# Fitting a minibinder to Brachyspira adenylosuccinate synthase

This site on adenylosuccinate synthase from Brachyspira mixes exposed hydrophobic side chains with charged groups and accessible backbone. A binder must cover the greasy parts while leaving each polar group either a partner or access to water.

Target sequence: MKKTKKIAHSDLCFLTAQYFLKSAALIEYKSMLVNESPDILMFDCYSNTTLFEIKTDKQDFKQDLLKPHRIPYKLDSKNRIKTFKPSLGANRYYVCIEGLIKEEDLPMGWGLIYYYDNGSFKIIKKSSVFKIDKGMENRLLINALRKIKCGKDSNILIRDYKEYEKD

Starting minibinder, 85 residues: SKENYDPKEVDALFEGYKRAKKLMEKLEAGIENGDSSQLDEIKKEREELADYVKNIPVKTSKEHKKNVEFLVKVVQVLIDFLEAQ

Backbone model:
Amino acid sequence: MKKTKKIAHSDLCFLTAQYFLKSAALIEYKSMLVNESPDILMFDCYSNTTLFEIKTDKQDFKQDLLKPHRIPYKLDSKNRIKTFKPSLGANRYYVCIEGLIKEEDLPMGWGLIYYYDNGSFKIIKKSSVFKIDKGMENRLLINALRKIKCGKDSNILIRDYKEYEKD
Amino acid sequence: SKENYDPKEVDALFEGYKRAKKLMEKLEAGIENGDSSQLDEIKKEREELADYVKNIPVKTSKEHKKNVEFLVKVVQVLIDFLEAQ
Repeated sequence: MKKTKKIAHSDLCFLTAQYFLKSAALIEYKSMLVNESPDILMFDCYSNTTLFEIKTDKQDFKQDLLKPHRIPYKLDSKNRIKTFKPSLGANRYYVCIEGLIKEEDLPMGWGLIYYYDNGSFKIIKKSSVFKIDKGMENRLLINALRKIKCGKDSNILIRDYKEYEKD
Repeated sequence: SKENYDPKEVDALFEGYKRAKKLMEKLEAGIENGDSSQLDEIKKEREELADYVKNIPVKTSKEHKKNVEFLVKVVQVLIDFLEAQ
């Protein structure tokens, strides 16, 4: 029987969010507010965030790291170094099947989590703390609320743009 | 994403990425601690890395190569910063 070495990306996304769930998770959430939607953005009850990126293919991981969005530096017009600008997730993890990604291959500051054949997860490397754009995180939550049916029964009101929903 | 990238080109460039990352980690530690004792070794490794990346033949991964070359440039900027301290 095949082990969990071959798992669908969307399945691992959901299993990861379910296993680590704190207060809320946006899973594979697409938004016009960001150029690169995280696979999972998770919030705890103090609004601390964890970003998870799910990789099920090593070549896709390598290609992703070679793109500019994962480079931790930018240079200004005088070739002076600027640090990573604030983005999503105070903690950031790659999640993959055991052994797919090695610690030495990680971008600087990122953690690593393995998913095992027995259905368990283990933190292999702990994430550093990244600068975050809290305003953008909040806007993603507000945007997500527009997708939830709200009203008197939920005690939540969101301005209804319902006829613009696409799925 | 686009699946037209040659894996051999990606693998070679990823090796260059990893070498640049190690140098940046050493440089950041040196900058944090005011320690330039490894600077001559780091300079030599950057030169070797720059030559390695330059000589990678690419047909499908030109943008990836540019991004790795950018990382080698960042390593040089970090070297200059530590040396000036």

All structures and binding effects described here are computed, and none is measured.

Binder helix 1 runs past target Lys62, Leu65 and Asp105, while helix 3 follows target Leu66, Ile71, Leu75 and Ile81. Residues belong to the binder unless assigned to the target. Each candidate adds swaps to the parent, the best design so far, and is compared with it.

## D11Q+L13Y+K18R

On helix 1, Asp11 and Lys18 form salt bridges with target Lys62 and Asp105, respectively, and Leu13 grazes target Leu66. Consider all three swaps together: predicted affinity falls far below the parent's.

No reliable bound arrangement emerges, so contacts cannot explain the loss. Removing the charge of Asp11 may contribute. The parent stays.

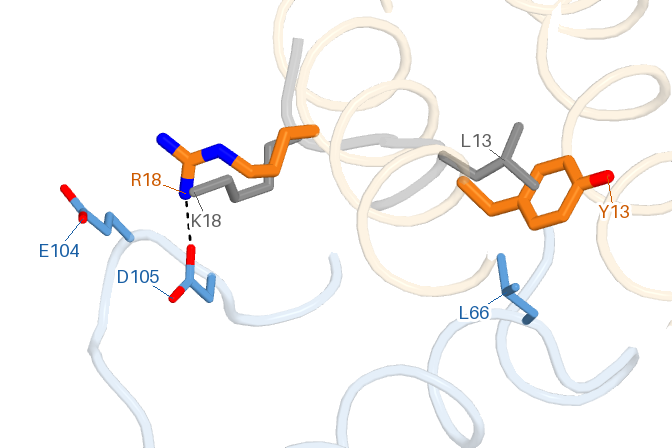
K18R and L13Y near target Leu66, Glu104 and Asp105, with old side chains gray, new ones orange and target residues blue. Only one of the repeated predictions is pictured each time, with dashes for its possible hydrogen bonds; the discussion ignores those that don't recur across predictions.

## K21W+V68W

Lys21 hydrogen-bonds to the backbone of target Glu104 and Leu106 and rests on target Met108. Val68, on helix 3, brushes target Leu66. The binder carrying both tryptophans roughly matches the parent in predicted binding.

Trp21 lies against target Leu65 and Pro107, while Trp68 finds no steady partner. New packing may offset the lost hydrogen bonds. Neither swap is kept.

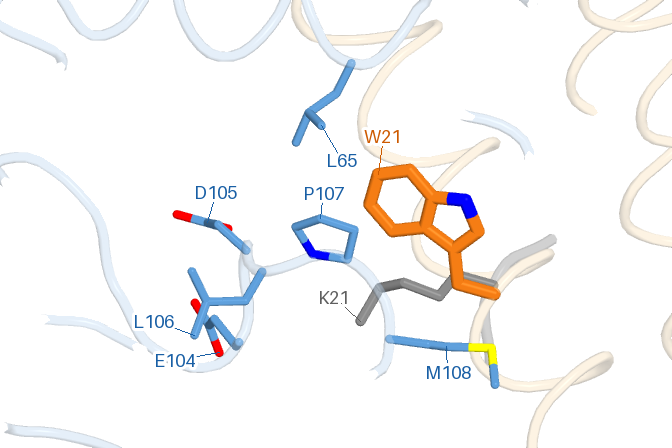
K21W beside target Leu65, Glu104, Leu106 and Pro107.

## Y17W+L71Y+V77I

Tyr17 on helix 1 covers target Leu65 and Leu66. On helix 3, Leu71 just reaches target Ile71, and Val77 meets target Leu75 and Ile81. Under these swaps, the interface is predicted to strengthen.

Trp17 keeps both leucine contacts, adds target Pro107 and hydrogen-bonds to the backbone of target Leu65. Tyr71 covers target Ile71 and Pro72, while Ile77 keeps the valine's partners. The larger side chains probably bury more nonpolar surface, though their contributions cannot be separated. This candidate becomes the parent.

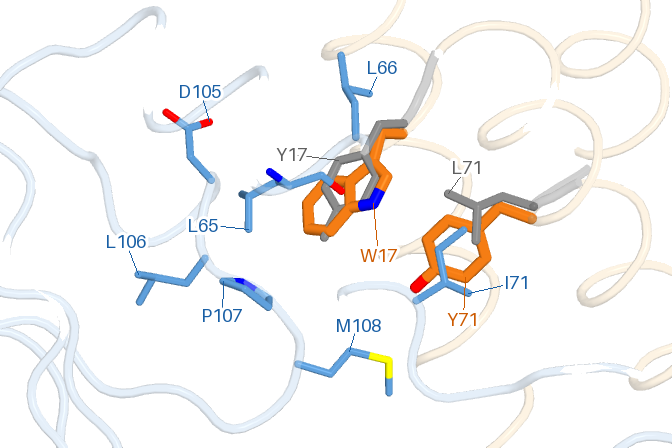
Y17W and L71Y with target Leu65, Leu66, Ile71 and Pro107.

## Y5H+D11E

Tyr5, in a loop, leans on target Gln63. Asp11 now hydrogen-bonds to target Gln59 as well as pairing with target Lys62. This candidate is predicted to be affinity-lowering.

His5 keeps its contact and Glu11 the salt bridge, but the hydrogen bond disappears and Val10 leaves target Lys62. The shorter aspartate may be better placed to serve two partners. Both swaps are dropped.

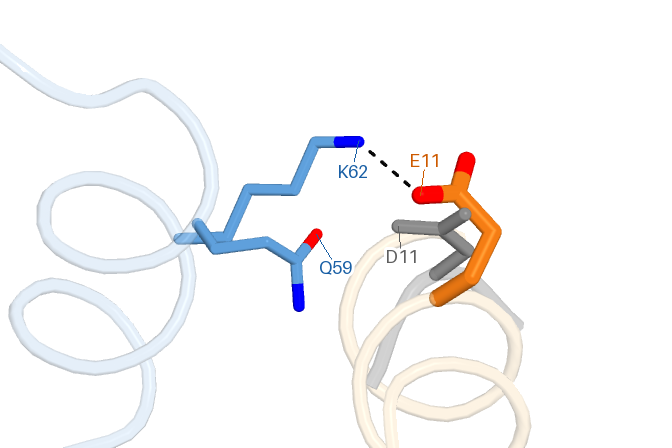
D11E with target Gln59 and Lys62.

## F14K+H64W+Y71K

Phe14 on helix 1 sits among target Lys62, Leu65 and Asp105. On helix 3, His64 meets target Gln63 and Leu66, and Tyr71 covers target Ile71 and Pro72. With all three replaced, computed affinity drops steeply.

The complex cannot be modelled with confidence. Plausibly, lysines are costly to bury where aromatic rings fit, and tryptophan may crowd position 64. The parent stands.

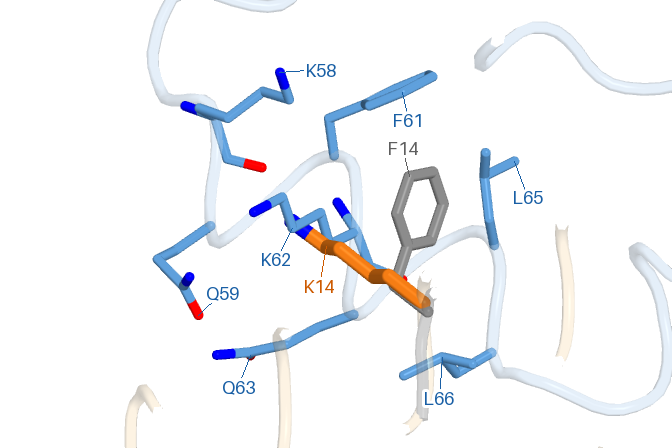
F14K laid onto the parent's pose, near target Phe61, Lys62 and Leu65.

## V10L+H64I

Val10, early in helix 1, touches target Lys62 and Gln63, while His64 spans target Gln63 and Leu66. The binder carrying these swaps is predicted to underperform the parent.

Leu10 adds target Gln59, but Ile64 loses target Gln63 and Trp17 loses its backbone hydrogen bond. Despite new contacts elsewhere, including a salt bridge from Lys2 to target Asp60, the local fit seems poorer. Neither swap survives.

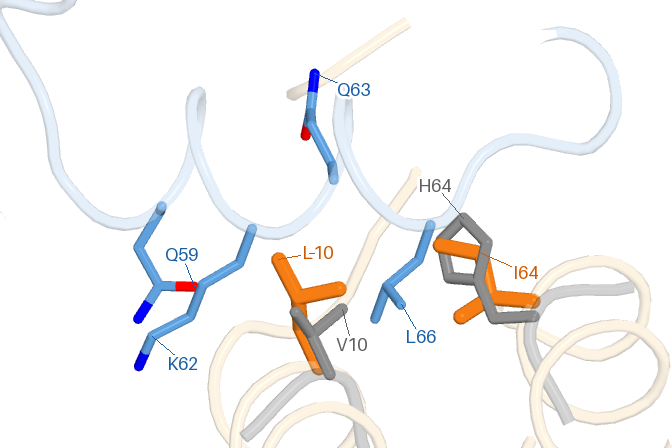
V10L and H64I around target Gln59, Lys62, Gln63 and Leu66.

## W17Y+F70V

Trp17 contacts target Leu65, Leu66 and Pro107, and Phe70 on helix 3 lies across target Ile71 and Leu75. Under these swaps, the modelled interface weakens.

Tyr17 retains only target Leu65, without the hydrogen bond, while Val70 keeps both partners. Reduced coverage at position 17 is a likely cause, although the smaller valine may also matter. The parent is retained.

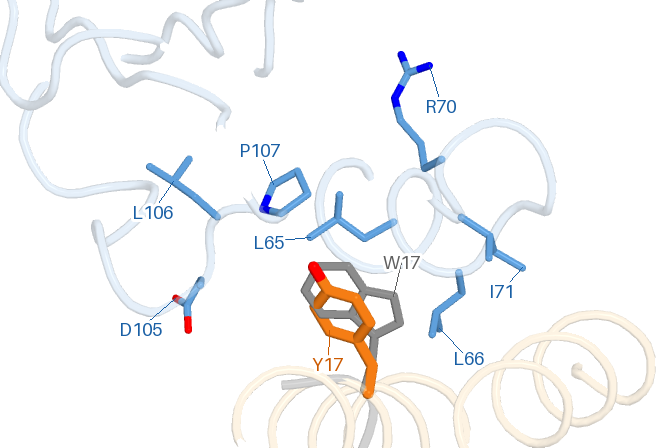
W17Y against target Leu65, Leu66 and Pro107.

## F14R+F70R

Phe14 rests on target Lys62, Leu65 and Asp105, and Phe70 on target Ile71 and Leu75. The double arginine candidate is predicted to be strongly affinity-lowering and is discarded.

It has no trustworthy bound structure. Arginine could in principle pair with target Asp105, but placing charges against hydrophobic side chains probably costs more than pairing returns.

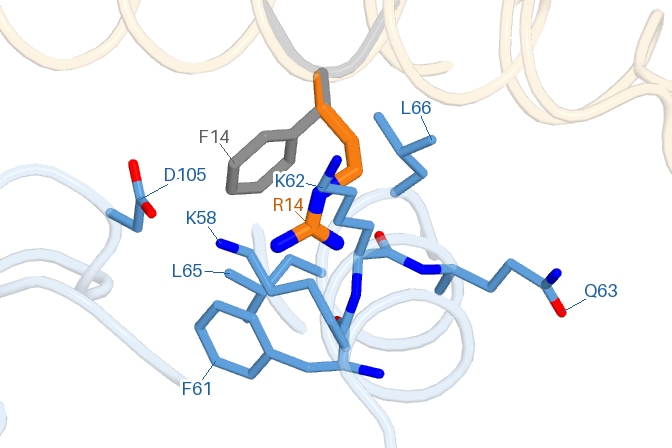
F14R overlaid on the parent's pose, with target Lys62, Leu65 and Asp105.

## W17V+E28L

Trp17 spans target Leu65, Leu66 and Pro107, while Glu28, farther along helix 1, hydrogen-bonds to target Tyr73. Consider valine and leucine here: predicted affinity is lowered.

Val17 only skims target Leu66, and Leu28 trades the hydrogen bond for contact with target Met108. Hydrophobicity alone appears insufficient at position 17, where valine lacks the indole's reach. The parent stays.

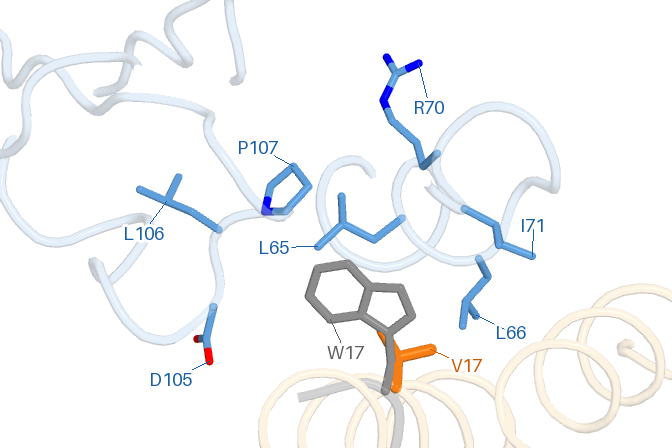
W17V near target Leu65, Leu66 and Pro107.

## F14I+K18F+K73M

Phe14 contacts target Lys62, Leu65 and Asp105, and Lys18 pairs with that aspartate. Lys73 on helix 3 grazes target Leu75. The resulting binder is predicted to bind about as well as the parent.

Ile14 meets target Lys62, Leu65 and Leu66, Phe18 covers target Leu65 and Asp105, and Met73 has no stable target contact. The two hydrophobic residues on helix 1 may together compensate for the lost ring and salt bridge. None is carried forward.

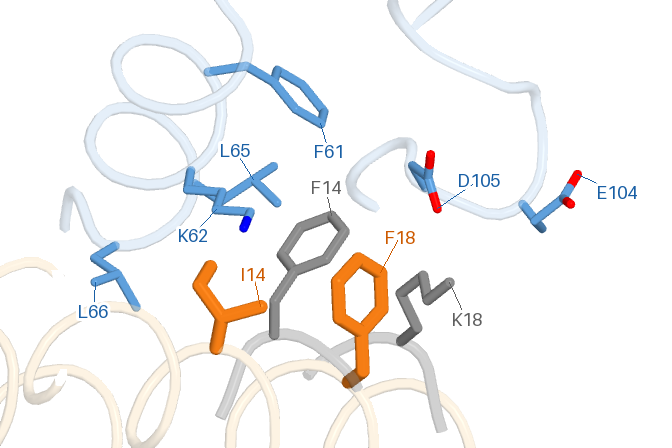
F14I and K18F with target Lys62, Leu65, Leu66 and Asp105.

## G30A+N67S+Q76G

Asn67 on helix 3 hydrogen-bonds to the backbone of target Leu66 and touches target Pro68. Gly30 and Gln76, both helical, make no lasting target contact. Under these swaps, the interface is expected to grow stronger.

Ser67 keeps the hydrogen bond. Tyr71 gains target Tyr73 and Val74 gains target Ile81, although Trp17 loses its backbone bond. The smaller serine may let helix 3 settle closer, and alanine may stabilize helix 1. All three swaps enter the parent.

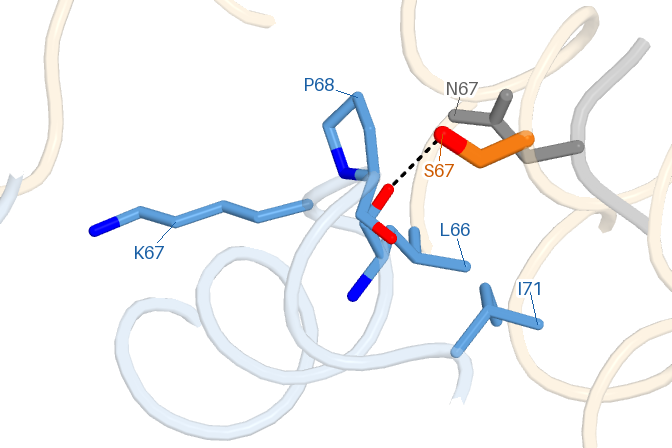
N67S beside target Leu66, Pro68 and Ile71.

## S67N+Y71L

Ser67 bonds to the backbone of target Leu66, and Tyr71 covers target Ile71 and Tyr73. Restoring both starting residues is computed to be affinity-lowering.

Asn67 keeps the bond and adds target Pro68 and Ile71, but Leu71 no longer reaches target Tyr73. The aromatic contact may be worth more than the asparagine's extra packing. The parent is unchanged.

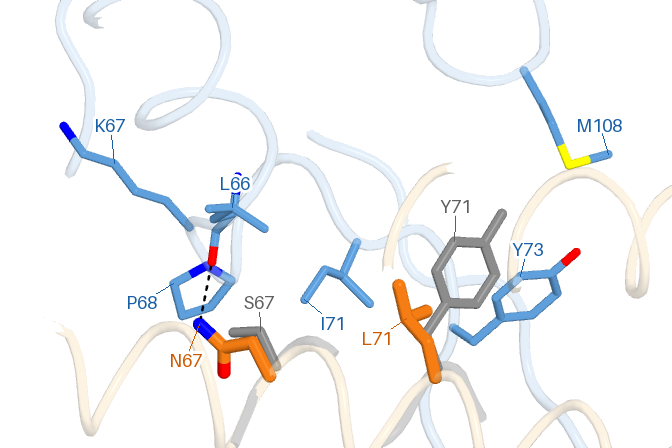
S67N and Y71L with target Leu66, Pro68, Ile71 and Tyr73.

## H64Q+Y71L

His64 lies against target Gln63 and Leu66, and Tyr71 against target Ile71 and Tyr73. With glutamine and leucine in their places, predicted affinity is greatly lowered.

Gln64 loses target Gln63, and Leu71 again loses target Tyr73. The previous candidate shares both Y71L and this parent, so the deeper loss suggests that H64Q is less well tolerated than S67N. Both swaps are dropped.

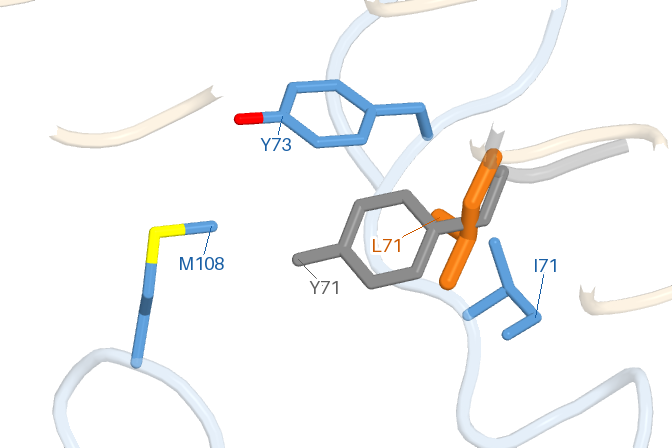
Y71L near target Ile71, Tyr73 and Met108.

## E3F+V74A+I77L

Glu3, in a loop, has no steady target partner. On helix 3, Val74 touches target Tyr73 and Ile81, and Ile77 touches target Leu75 and Ile81. This binder is predicted to fall far short of the parent.

Phe3 gains no contact, Ala74 keeps only target Tyr73, and Leu77 disengages. Since leucine and isoleucine are isomers, shape seems to matter at position 77, though shortening Val74 may share the blame. The parent remains.

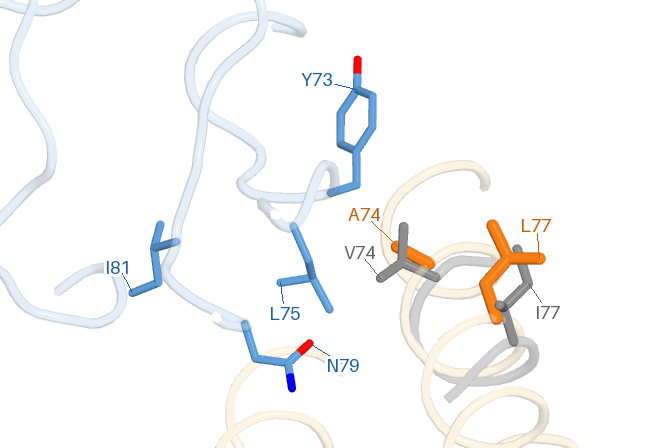
I77L and V74A facing target Tyr73, Leu75 and Ile81.

## K2R+D11K+F14G

Loop residue Lys2 brushes target Asp60 and Gln63, and Asp11 engages target Gln59 and Lys62. Phe14 nestles among target Phe61, Lys62, Leu65 and Asp105. Under these swaps, the predicted interface becomes much weaker.

No dependable placement is found. Lys11 probably repels target Lys62, while glycine removes the ring and may loosen helix 1. Nothing is kept.

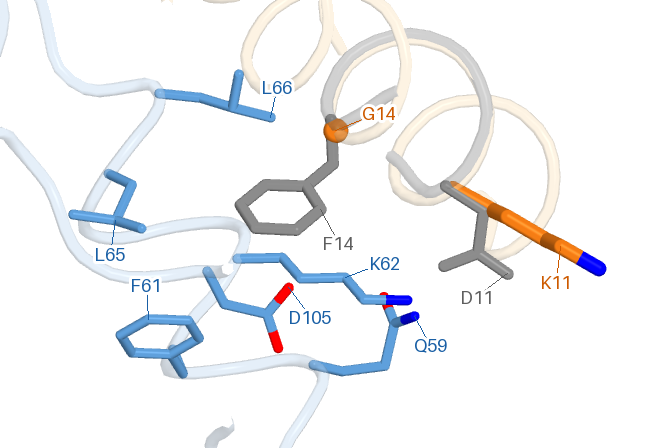
F14G and D11K superimposed on the parent's pose, near target Gln59, Lys62 and Leu65.

## V10I+F81A

Val10 contacts target Lys62 and Gln63, while Phe81 on helix 3 has no persistent target contact. This candidate is predicted to be affinity-enhancing.

Ile10 keeps the same partners and Ala81 gains none, so their contacts do not explain the gain. Elsewhere, His64 adds a hydrogen bond to the backbone of target Gln63, Ser67 reaches target Ile71, and Tyr71 reaches target Pro72. Helix 3 may have shifted subtly. This candidate becomes the parent.

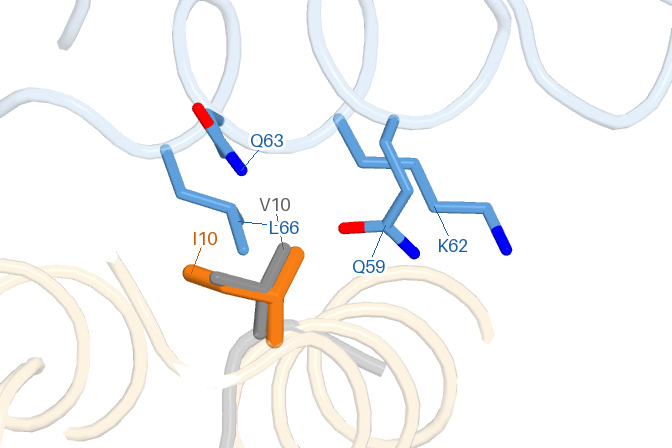
V10I beside target Lys62 and Gln63.

## D11W+K21R+I77D

Asp11 engages target Gln59 and Lys62, Lys21 bonds to the backbone of target Glu104 and Leu106, and Ile77 covers target Leu75 and Ile81. Relative to the parent, these swaps sharply lower computed affinity.

Arg21 preserves the lysine's contacts. Trp11 merely leans on target Lys62, and Asp77 leaves the interface. Lost polar pairing and a charge facing hydrophobic residues are the likely costs. The parent stays.

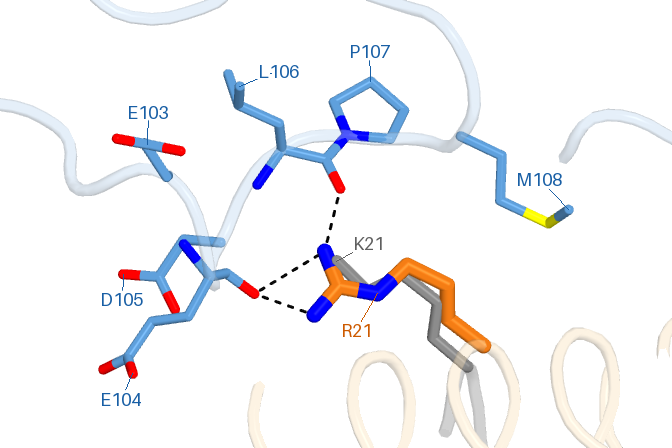
K21R with target Glu104, Leu106 and Met108.

## I10V+W17R+Y71L

Ile10 touches target Lys62 and Gln63. Trp17 covers target Leu65, Leu66 and Asp105 through Pro107, and Tyr71 covers target Ile71 through Tyr73. The binder carrying these swaps is predicted to underperform the parent by a wide margin.

Val10 keeps its partners, but Arg17 retains only target Leu65 and Leu66, and Leu71 loses target Pro72. Removing both rings probably uncovers much nonpolar surface. The swaps are discarded.

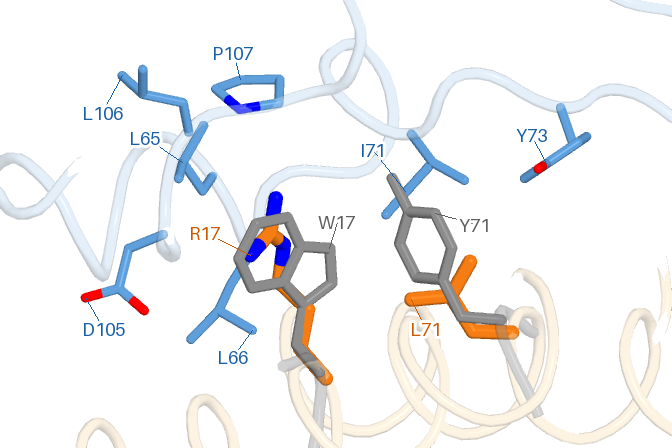
W17R and Y71L among target Leu65, Leu66, Ile71, Tyr73 and Pro107.

## The resulting design

The best design carries V10I+Y17W+G30A+N67S+L71Y+Q76G+V77I+F81A. Its interface is modelled with confidence, and its predicted binding is far better than the starting design's.

Final sequence: SKENYDPKEIDALFEGWKRAKKLMEKLEAAIENGDSSQLDEIKKEREELADYVKNIPVKTSKEHKKSVEFYVKVVGILIDALEAQ

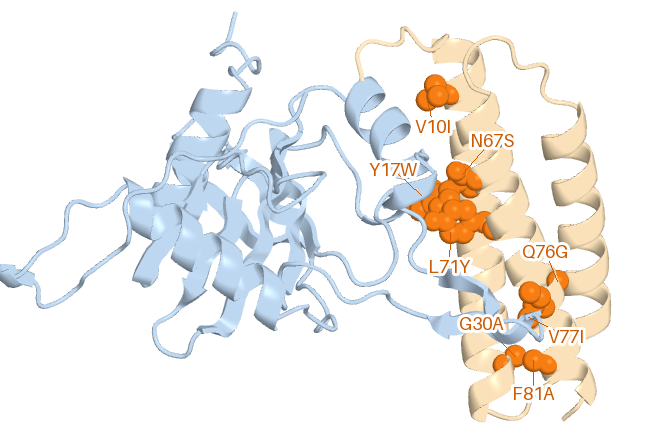
The whole final complex, with the target pale blue, the binder pale orange and side chains that differ from the start as orange spheres.

## What this target wants from a binder

Because swaps always come in groups, preferences at single positions are inferences. On helix 1, the predictions favor tryptophan at 17, spanning target Leu65, Leu66 and Pro107, and a hydrophobic residue at 14, where isoleucine is tolerated alongside Phe18. They also favor Ile10 beside an aspartate at 11 that serves both target Gln59 and Lys62. Lys18 and Lys21 supply polar contacts that packing can apparently replace.

On helix 3, the predictions favor histidine at 64 against target Gln63, a small hydrogen-bonding residue at 67, and aromatic rings at 70 and 71 over target Ile71 and Tyr73. Beta-branched hydrophobic residues at 74 and 77 appear to suit the patch around target Leu75 and Ile81.

The predictions disfavor candidates that put charge at 14, 17, 70, 71 or 77, shrink the side chains at 17 and 71, reduce position 14 to glycine, or replace Asp11 or His64.